# An antibody Fv against a Hyphomicrobium PepSY domain-containing protein

A lysine on a helix stands out at this site on the target, a PepSY domain-containing protein from Hyphomicrobium. Two loops of the antibody's light chain (LC) gather around it, while the heavy chain (HC) covers a neighboring, largely nonpolar patch. All structures and binding effects here are computed, not measured.

Target: MLNALTSGVPDAQAQAPVQVASSDEEMPAEIIAVQIRKQGYECINPKSAKRDPKASEADLPVWILTCENATYRVRLVGDMADHVEKL

Starting antibody: VH: EVQLVQSGAEVKKPGESLKISCKGSGYDVTKYFIGWVRQMPGKGLEWMGMIYFNMGWTYYSEKFKVQVTISADKSISTAYLQWSSLKASDTAMYYCARLVVVLTIYFDYWGQGTLVTVSS VL: DIVMTQTPLSLSVTPGQPASISCRSSQSLLTKNKVTNLHWYLQKPGQSPQLLIYEVSKKFSGVPDRFSGSGSGTDFTLKISRVEAEDVGVYYCMQGLHLPLTFGQGTKVEIK

Predicted complex (target, then binder):
């Protein structure tokens, strides 16, 4: 199979990859963390924010926010945390 | 010693593409967002959108989301603002700025601006 | 979108005299964590904007003591106790509560 196993082909050489917007399945934990902090919840050193596949629907996103101190299930309405559940 | 250095002024014609840059130094760019702000001649400040270097995740103001593309190359600490087809109404000063996202959201350090002039 | 309205839009001040700039938001900027999401910037002539005050009243590094911010809810004020020549420029308030981030129209401060 071409290229998957070879290290000898110069890749785009010294070119760094261009960063693009991430998928709908993950977003910066810092964005969710600031929103739950506005609602009075504590998030120390946010680590990850991923869609909750069990609770999410196409037009009702629910996120799992992992902080150093706790994990939260967060529903966003617009850009604000509408419902926060400490897990 | 936080610095944001933008690419130089551009003079373009309608319909041309353009990609301007914003290079960060003096901090760990992967822990911050960069926002883009437009200032039309003689006008105020308009937030266009932002990007998180670590993931390439973007958020656009509704006004701008079909007009520009925001991107980044974290290996060279550089964010970009890009048009596929410039219009005369895109004539403006464009700033990049670093966002603080902890308890609230605000800009703490700004680039020097890139003047884009689009005329026949 | 949260609308930010500044008054006055222009202000001429005799050097050494006080100046006061009002900013009003279309909705409260206070959140349950007691943070108020209102920030101030100065754009000096020919320069990029710079942060002056964040969270209503907190001075950013290097900002002179003659600058102060106050207010609550929807009404905010930036004051300069004694205007100096270097304070000339356009002052903007900005809200950090909701995306999109929005600025006031700006208040141009001049020396007369």

Numbering runs sequentially along each chain rather than by an antibody scheme. Antibody residues are marked HC or LC; the rest, including that lysine, Lys38, are the target's.

## 1. HC position 57

What does mutating HC tryptophan 57 to tyrosine do in CDR-H2? Predicted affinity is essentially unchanged, so the parent sequence stays. The smaller ring loses Ile31 as the pose shifts but still lies against Met27 and Pro28, which apparently suffices.

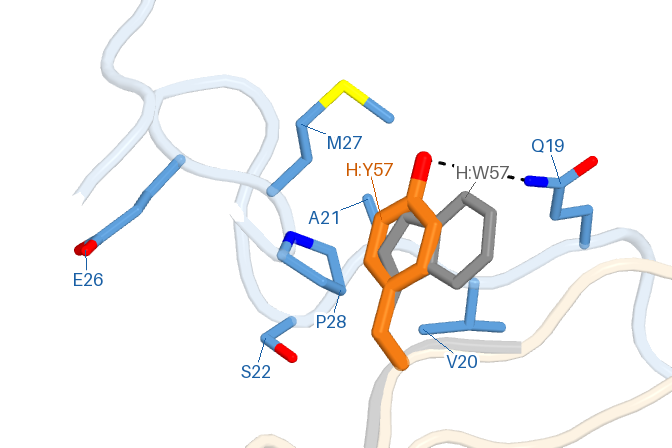
HC tryptophan 57 (gray, overlaid on the new pose) to tyrosine (orange), with target residues including Met27 and Pro28 in blue. Each close-up shows one of several predicted models, with close polar atoms joined by dashes; the text goes by what most predictions agree on, which may be fewer bonds.

## 2. LC position 31

How does LC threonine 31 to alanine fare in CDR-L1? It is expected to enhance affinity and joins the parent sequence. Both residues rest against Lys38, but the pose shifts and LC Leu97 leaves Met80. A smaller side chain may let the loop settle better, though the contacts offer no clear explanation.

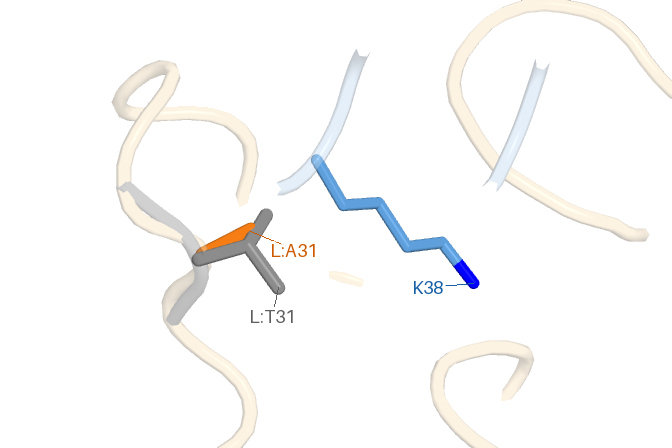
LC threonine 31 to alanine, beside Lys38.

## 3. LC position 32

What follows from changing LC lysine 32 to tryptophan? This variant is expected to be a far weaker binder and is dropped. The lysine lies against Gln39 and makes a backbone-to-backbone hydrogen bond with Lys38. With tryptophan, the antibody cannot be placed reliably, perhaps because the bulky ring disrupts that close approach.

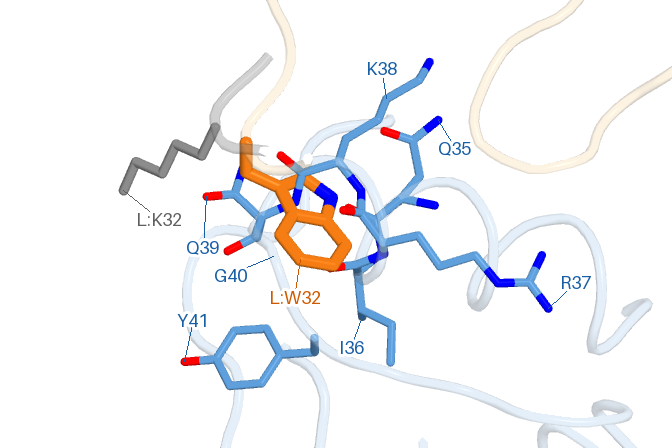
LC lysine 32 to tryptophan, overlaid on the earlier pose near Lys38 and Gln39.

## 4. LC position 33

What if LC asparagine 33 is lengthened to glutamine? The mutation is expected to reduce affinity sharply, so asparagine remains. It nestles against Arg37 and Lys38 and hydrogen-bonds to the backbone of each, whereas glutamine yields no dependable pose. The extra methylene probably carries the amide past its partner.

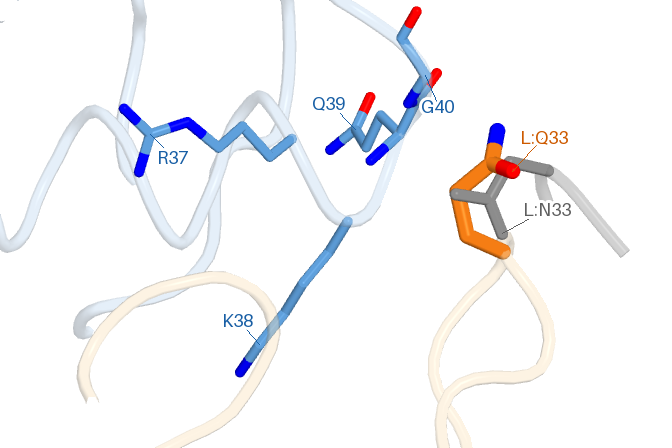
LC asparagine 33 to glutamine, with Arg37 through Gly40.

## 5. LC position 37

Farther along CDR-L1, how does LC asparagine 37 to glutamine compare? A weaker binder is expected, and the parent sequence stands. Asparagine only grazes Lys38; glutamine presses against it, while the pose shifts and LC Leu97 loses its packing there. The new contact may displace a more useful one.

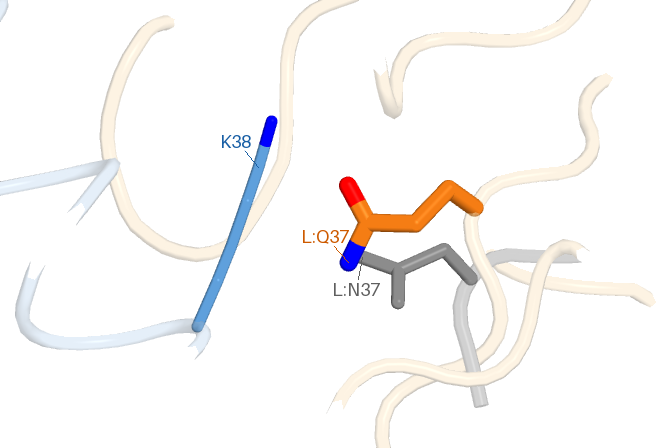
LC asparagine 37 to glutamine, beside Lys38.

## 6. LC position 98

What is the effect of LC histidine 98 to asparagine in CDR-L3? Expected affinity hardly moves, and histidine is retained. It hydrogen-bonds to Asp79 and sits against Asp79 and Met80, both of which asparagine merely brushes. Those histidine contacts seem to bring little net benefit.

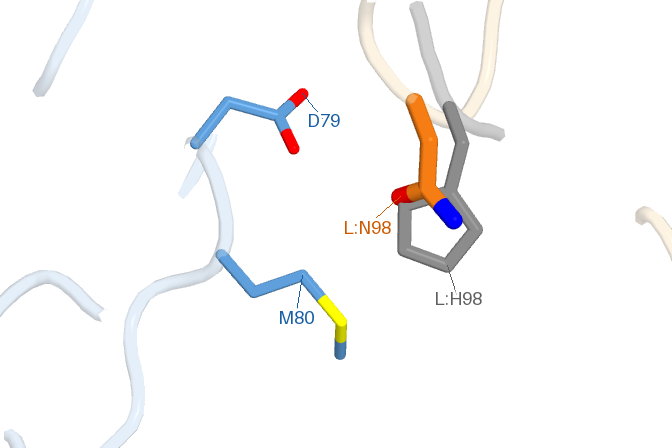
LC histidine 98 to asparagine, with Asp79 and Met80.

## 7. HC position 52

How does CDR-H2 respond to HC tyrosine 52 to asparagine? The variant is expected to bind about equally well and is not carried forward. In a shifted pose, asparagine keeps contact with Pro28 but gives up tyrosine's packing and hydrogen bond with Glu30, suggesting these are dispensable.

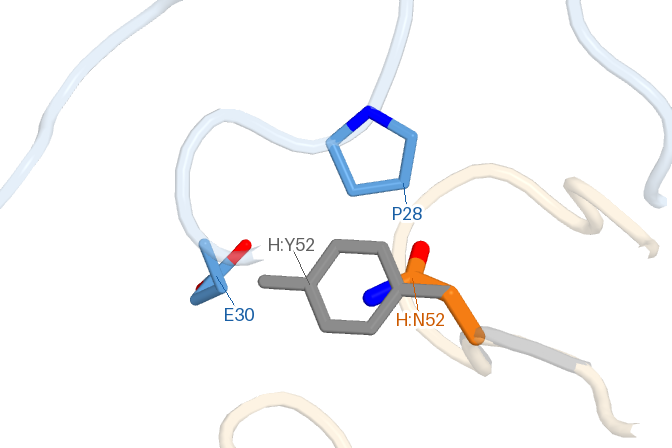
HC tyrosine 52 to asparagine near Pro28 and Glu30, with the parent overlaid on the new pose.

## 8. HC position 105

In CDR-H3, what comes of HC isoleucine 105 to tyrosine? This variant is expected to be a stronger binder and becomes the parent sequence. Isoleucine scarcely reaches Val34. With a shift in pose, tyrosine lies against Ile31 and Val34 and hydrogen-bonds to Gln35. A long ring with a polar tip plausibly suits this mixed face of the helix.

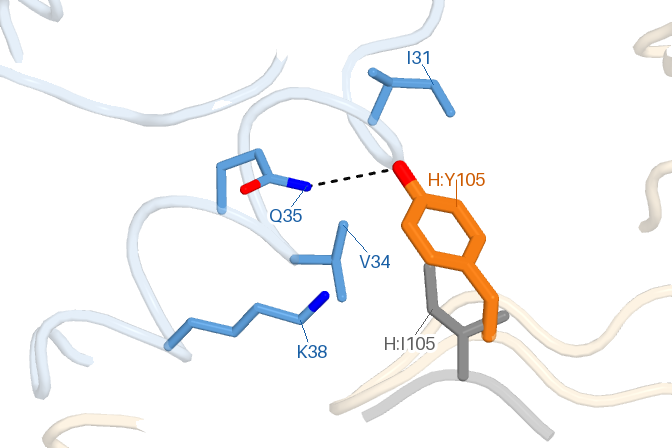
HC isoleucine 105 to tyrosine, with Ile31, Val34, Gln35 and Lys38.

## 9. HC position 57

What about HC tryptophan 57 to arginine? It is expected to reduce affinity greatly and is discarded. As the pose shifts, arginine keeps Pro28 and gains a salt bridge to Asp24 and a hydrogen bond to the Glu26 backbone, but loses Met27 and Ile31. Since tyrosine also loses Ile31, the likelier cost is losing aromatic cover over Met27 and Pro28.

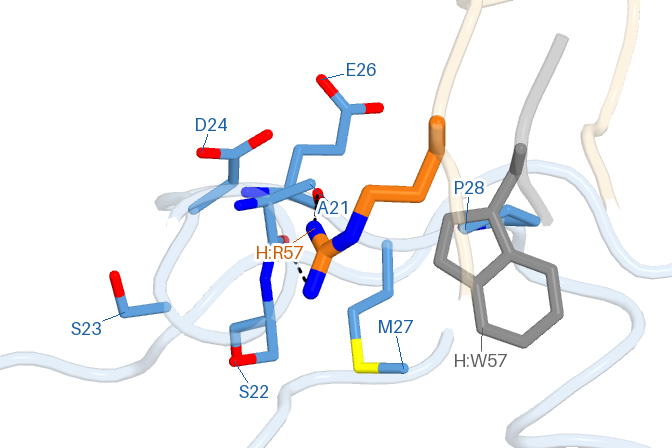
HC tryptophan 57 to arginine, with Asp24, Glu26, Met27 and Pro28.

## 10. HC position 52

Where does HC tyrosine 52 to aspartate lead? A much weaker binder is expected, so tyrosine stays. The antibody adopts a different pose, in which aspartate holds neither Pro28, Glu30 nor any other target residue steadily. Because similarly sized asparagine is tolerated, charge repulsion from Glu30 is a reasonable inference.

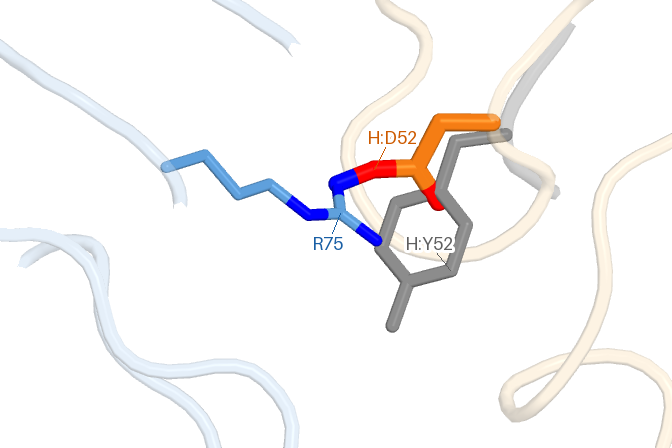
HC tyrosine 52 to aspartate, with Arg75 and the parent overlaid on the new pose.

## 11. HC position 104

What happens with HC threonine 104 to serine in CDR-H3? Predicted affinity holds level, leaving the parent sequence as it is. Either residue only skims Val34 and Lys38, so threonine's methyl group appears to matter little.

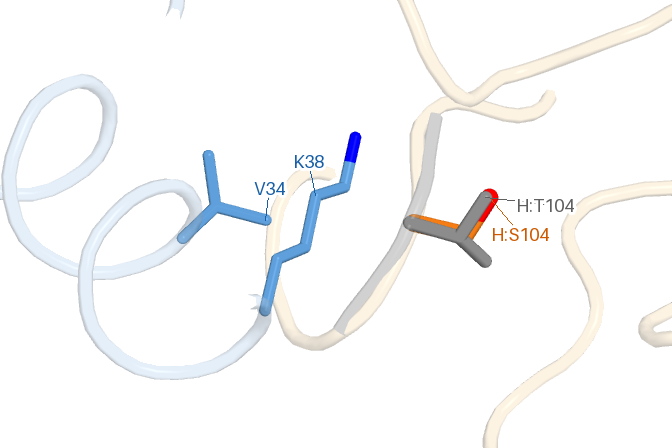
HC threonine 104 to serine, near Val34 and Lys38.

## 12. LC position 98

How does LC histidine 98 to asparagine fare in the current parent sequence? This time it is expected to enhance affinity, and it is kept. Asparagine gives up Met80 but hydrogen-bonds to Gln35 as well as Asp79. The shifted pose adds hydrogen bonds between HC Tyr105 and Asp79, LC Asn37 and Lys38, and the LC Leu97 backbone and Gln35. Only HC Tyr105 distinguishes this from variant 6, suggesting that the two mutations cooperate in a polar network.

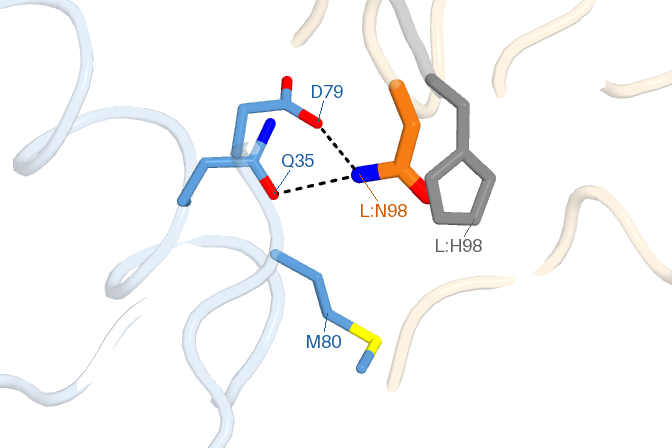
LC histidine 98 to asparagine, with Gln35, Asp79 and Met80.

## 13. LC position 34

What does LC lysine 34 to glycine do in CDR-L1? No appreciable change in affinity is expected, and lysine remains. Neither residue has a lasting target contact, which fits the result, although the pose shifts and LC Asn98 loses its packing against Asp79.

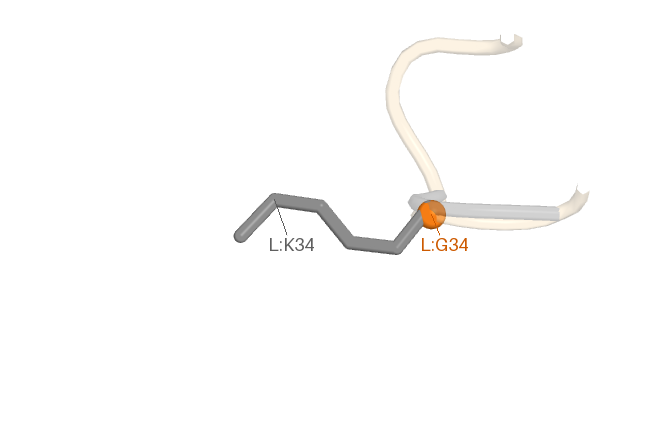
LC lysine 34 to glycine, with the parent overlaid on the new pose and no target residue close enough to draw.

## 14. HC position 104

How about HC threonine 104 to aspartate? The mutation is expected to reduce affinity severely and is left out. Contact with Val34 and Lys38 stays marginal, but although HC Tyr105 regains Ile31, it loses its hydrogen bond to Asp79, and LC Leu97 and LC Asn98 lose theirs to Gln35. Given that serine is tolerated, the negative charge probably unsettles this network.

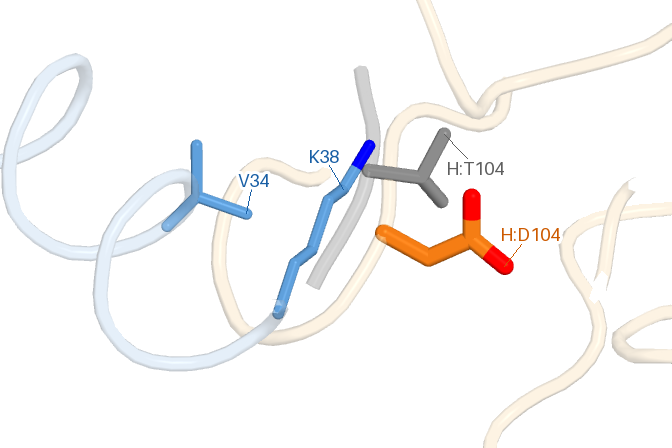
HC threonine 104 to aspartate, near Val34 and Lys38.

## 15. HC position 54

What results from HC asparagine 54 to lysine in CDR-H2? Binding is expected to be much the same, so the parent sequence is retained. Asparagine makes no consistent target contact, and lysine only brushes Glu30, apparently too lightly for the opposite charges to help.

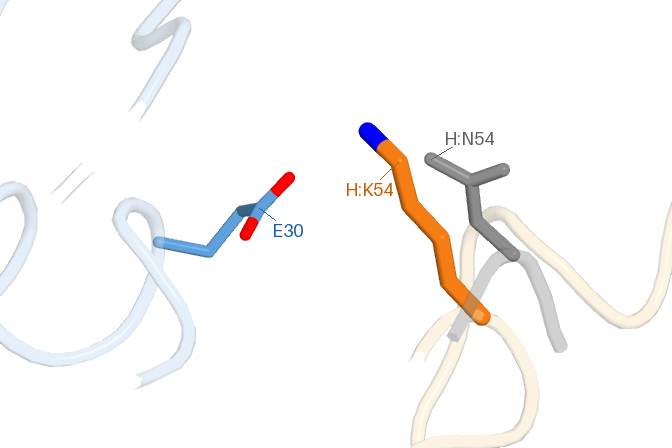
HC asparagine 54 to lysine, near Glu30.

## What this target wants from a binder

The best design combines LC threonine 31 to alanine, HC isoleucine 105 to tyrosine and LC histidine 98 to asparagine. Its interface is confidently modelled, and it is expected to be a far stronger binder than the starting antibody.

Final antibody: VH: EVQLVQSGAEVKKPGESLKISCKGSGYDVTKYFIGWVRQMPGKGLEWMGMIYFNMGWTYYSEKFKVQVTISADKSISTAYLQWSSLKASDTAMYYCARLVVVLTYYFDYWGQGTLVTVSS VL: DIVMTQTPLSLSVTPGQPASISCRSSQSLLAKNKVTNLHWYLQKPGQSPQLLIYEVSKKFSGVPDRFSGSGSGTDFTLKISRVEAEDVGVYYCMQGLNLPLTFGQGTKVEIK

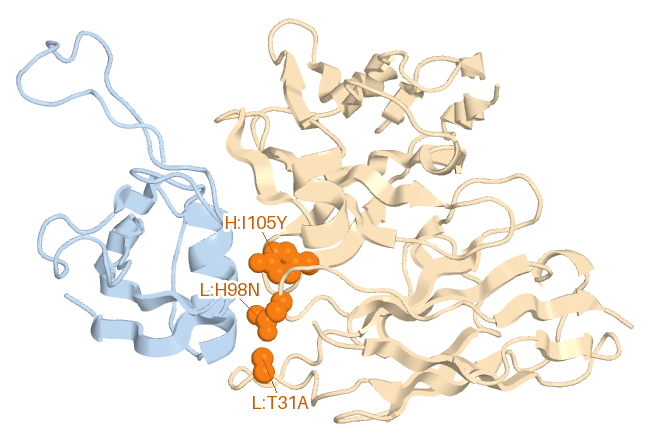
The final complex, with the target pale blue, the antibody pale orange and the mutated side chains as orange spheres.

Around Arg37 and Lys38, the predictions favor a close fit, with backbone hydrogen bonds from HC Val102 and LC positions 32, 33, 96 and 97. They prefer a small alanine at LC 31 and short asparagine amides at LC 33 and LC 37. For Gln35 and Asp79, they favor tyrosine at HC 105, lying against Val34, paired with asparagine at LC 98. The patch of Met27, Pro28 and Ile31 takes nonpolar cover from HC Phe33, HC Met55 and an aromatic ring at HC 57.

Neutral side chains suit HC 52 (tyrosine or asparagine) and HC 104 (threonine or serine). The predictions argue against aspartate at either position, arginine at HC 57, tryptophan at LC 32, and glutamine at LC 33 or LC 37.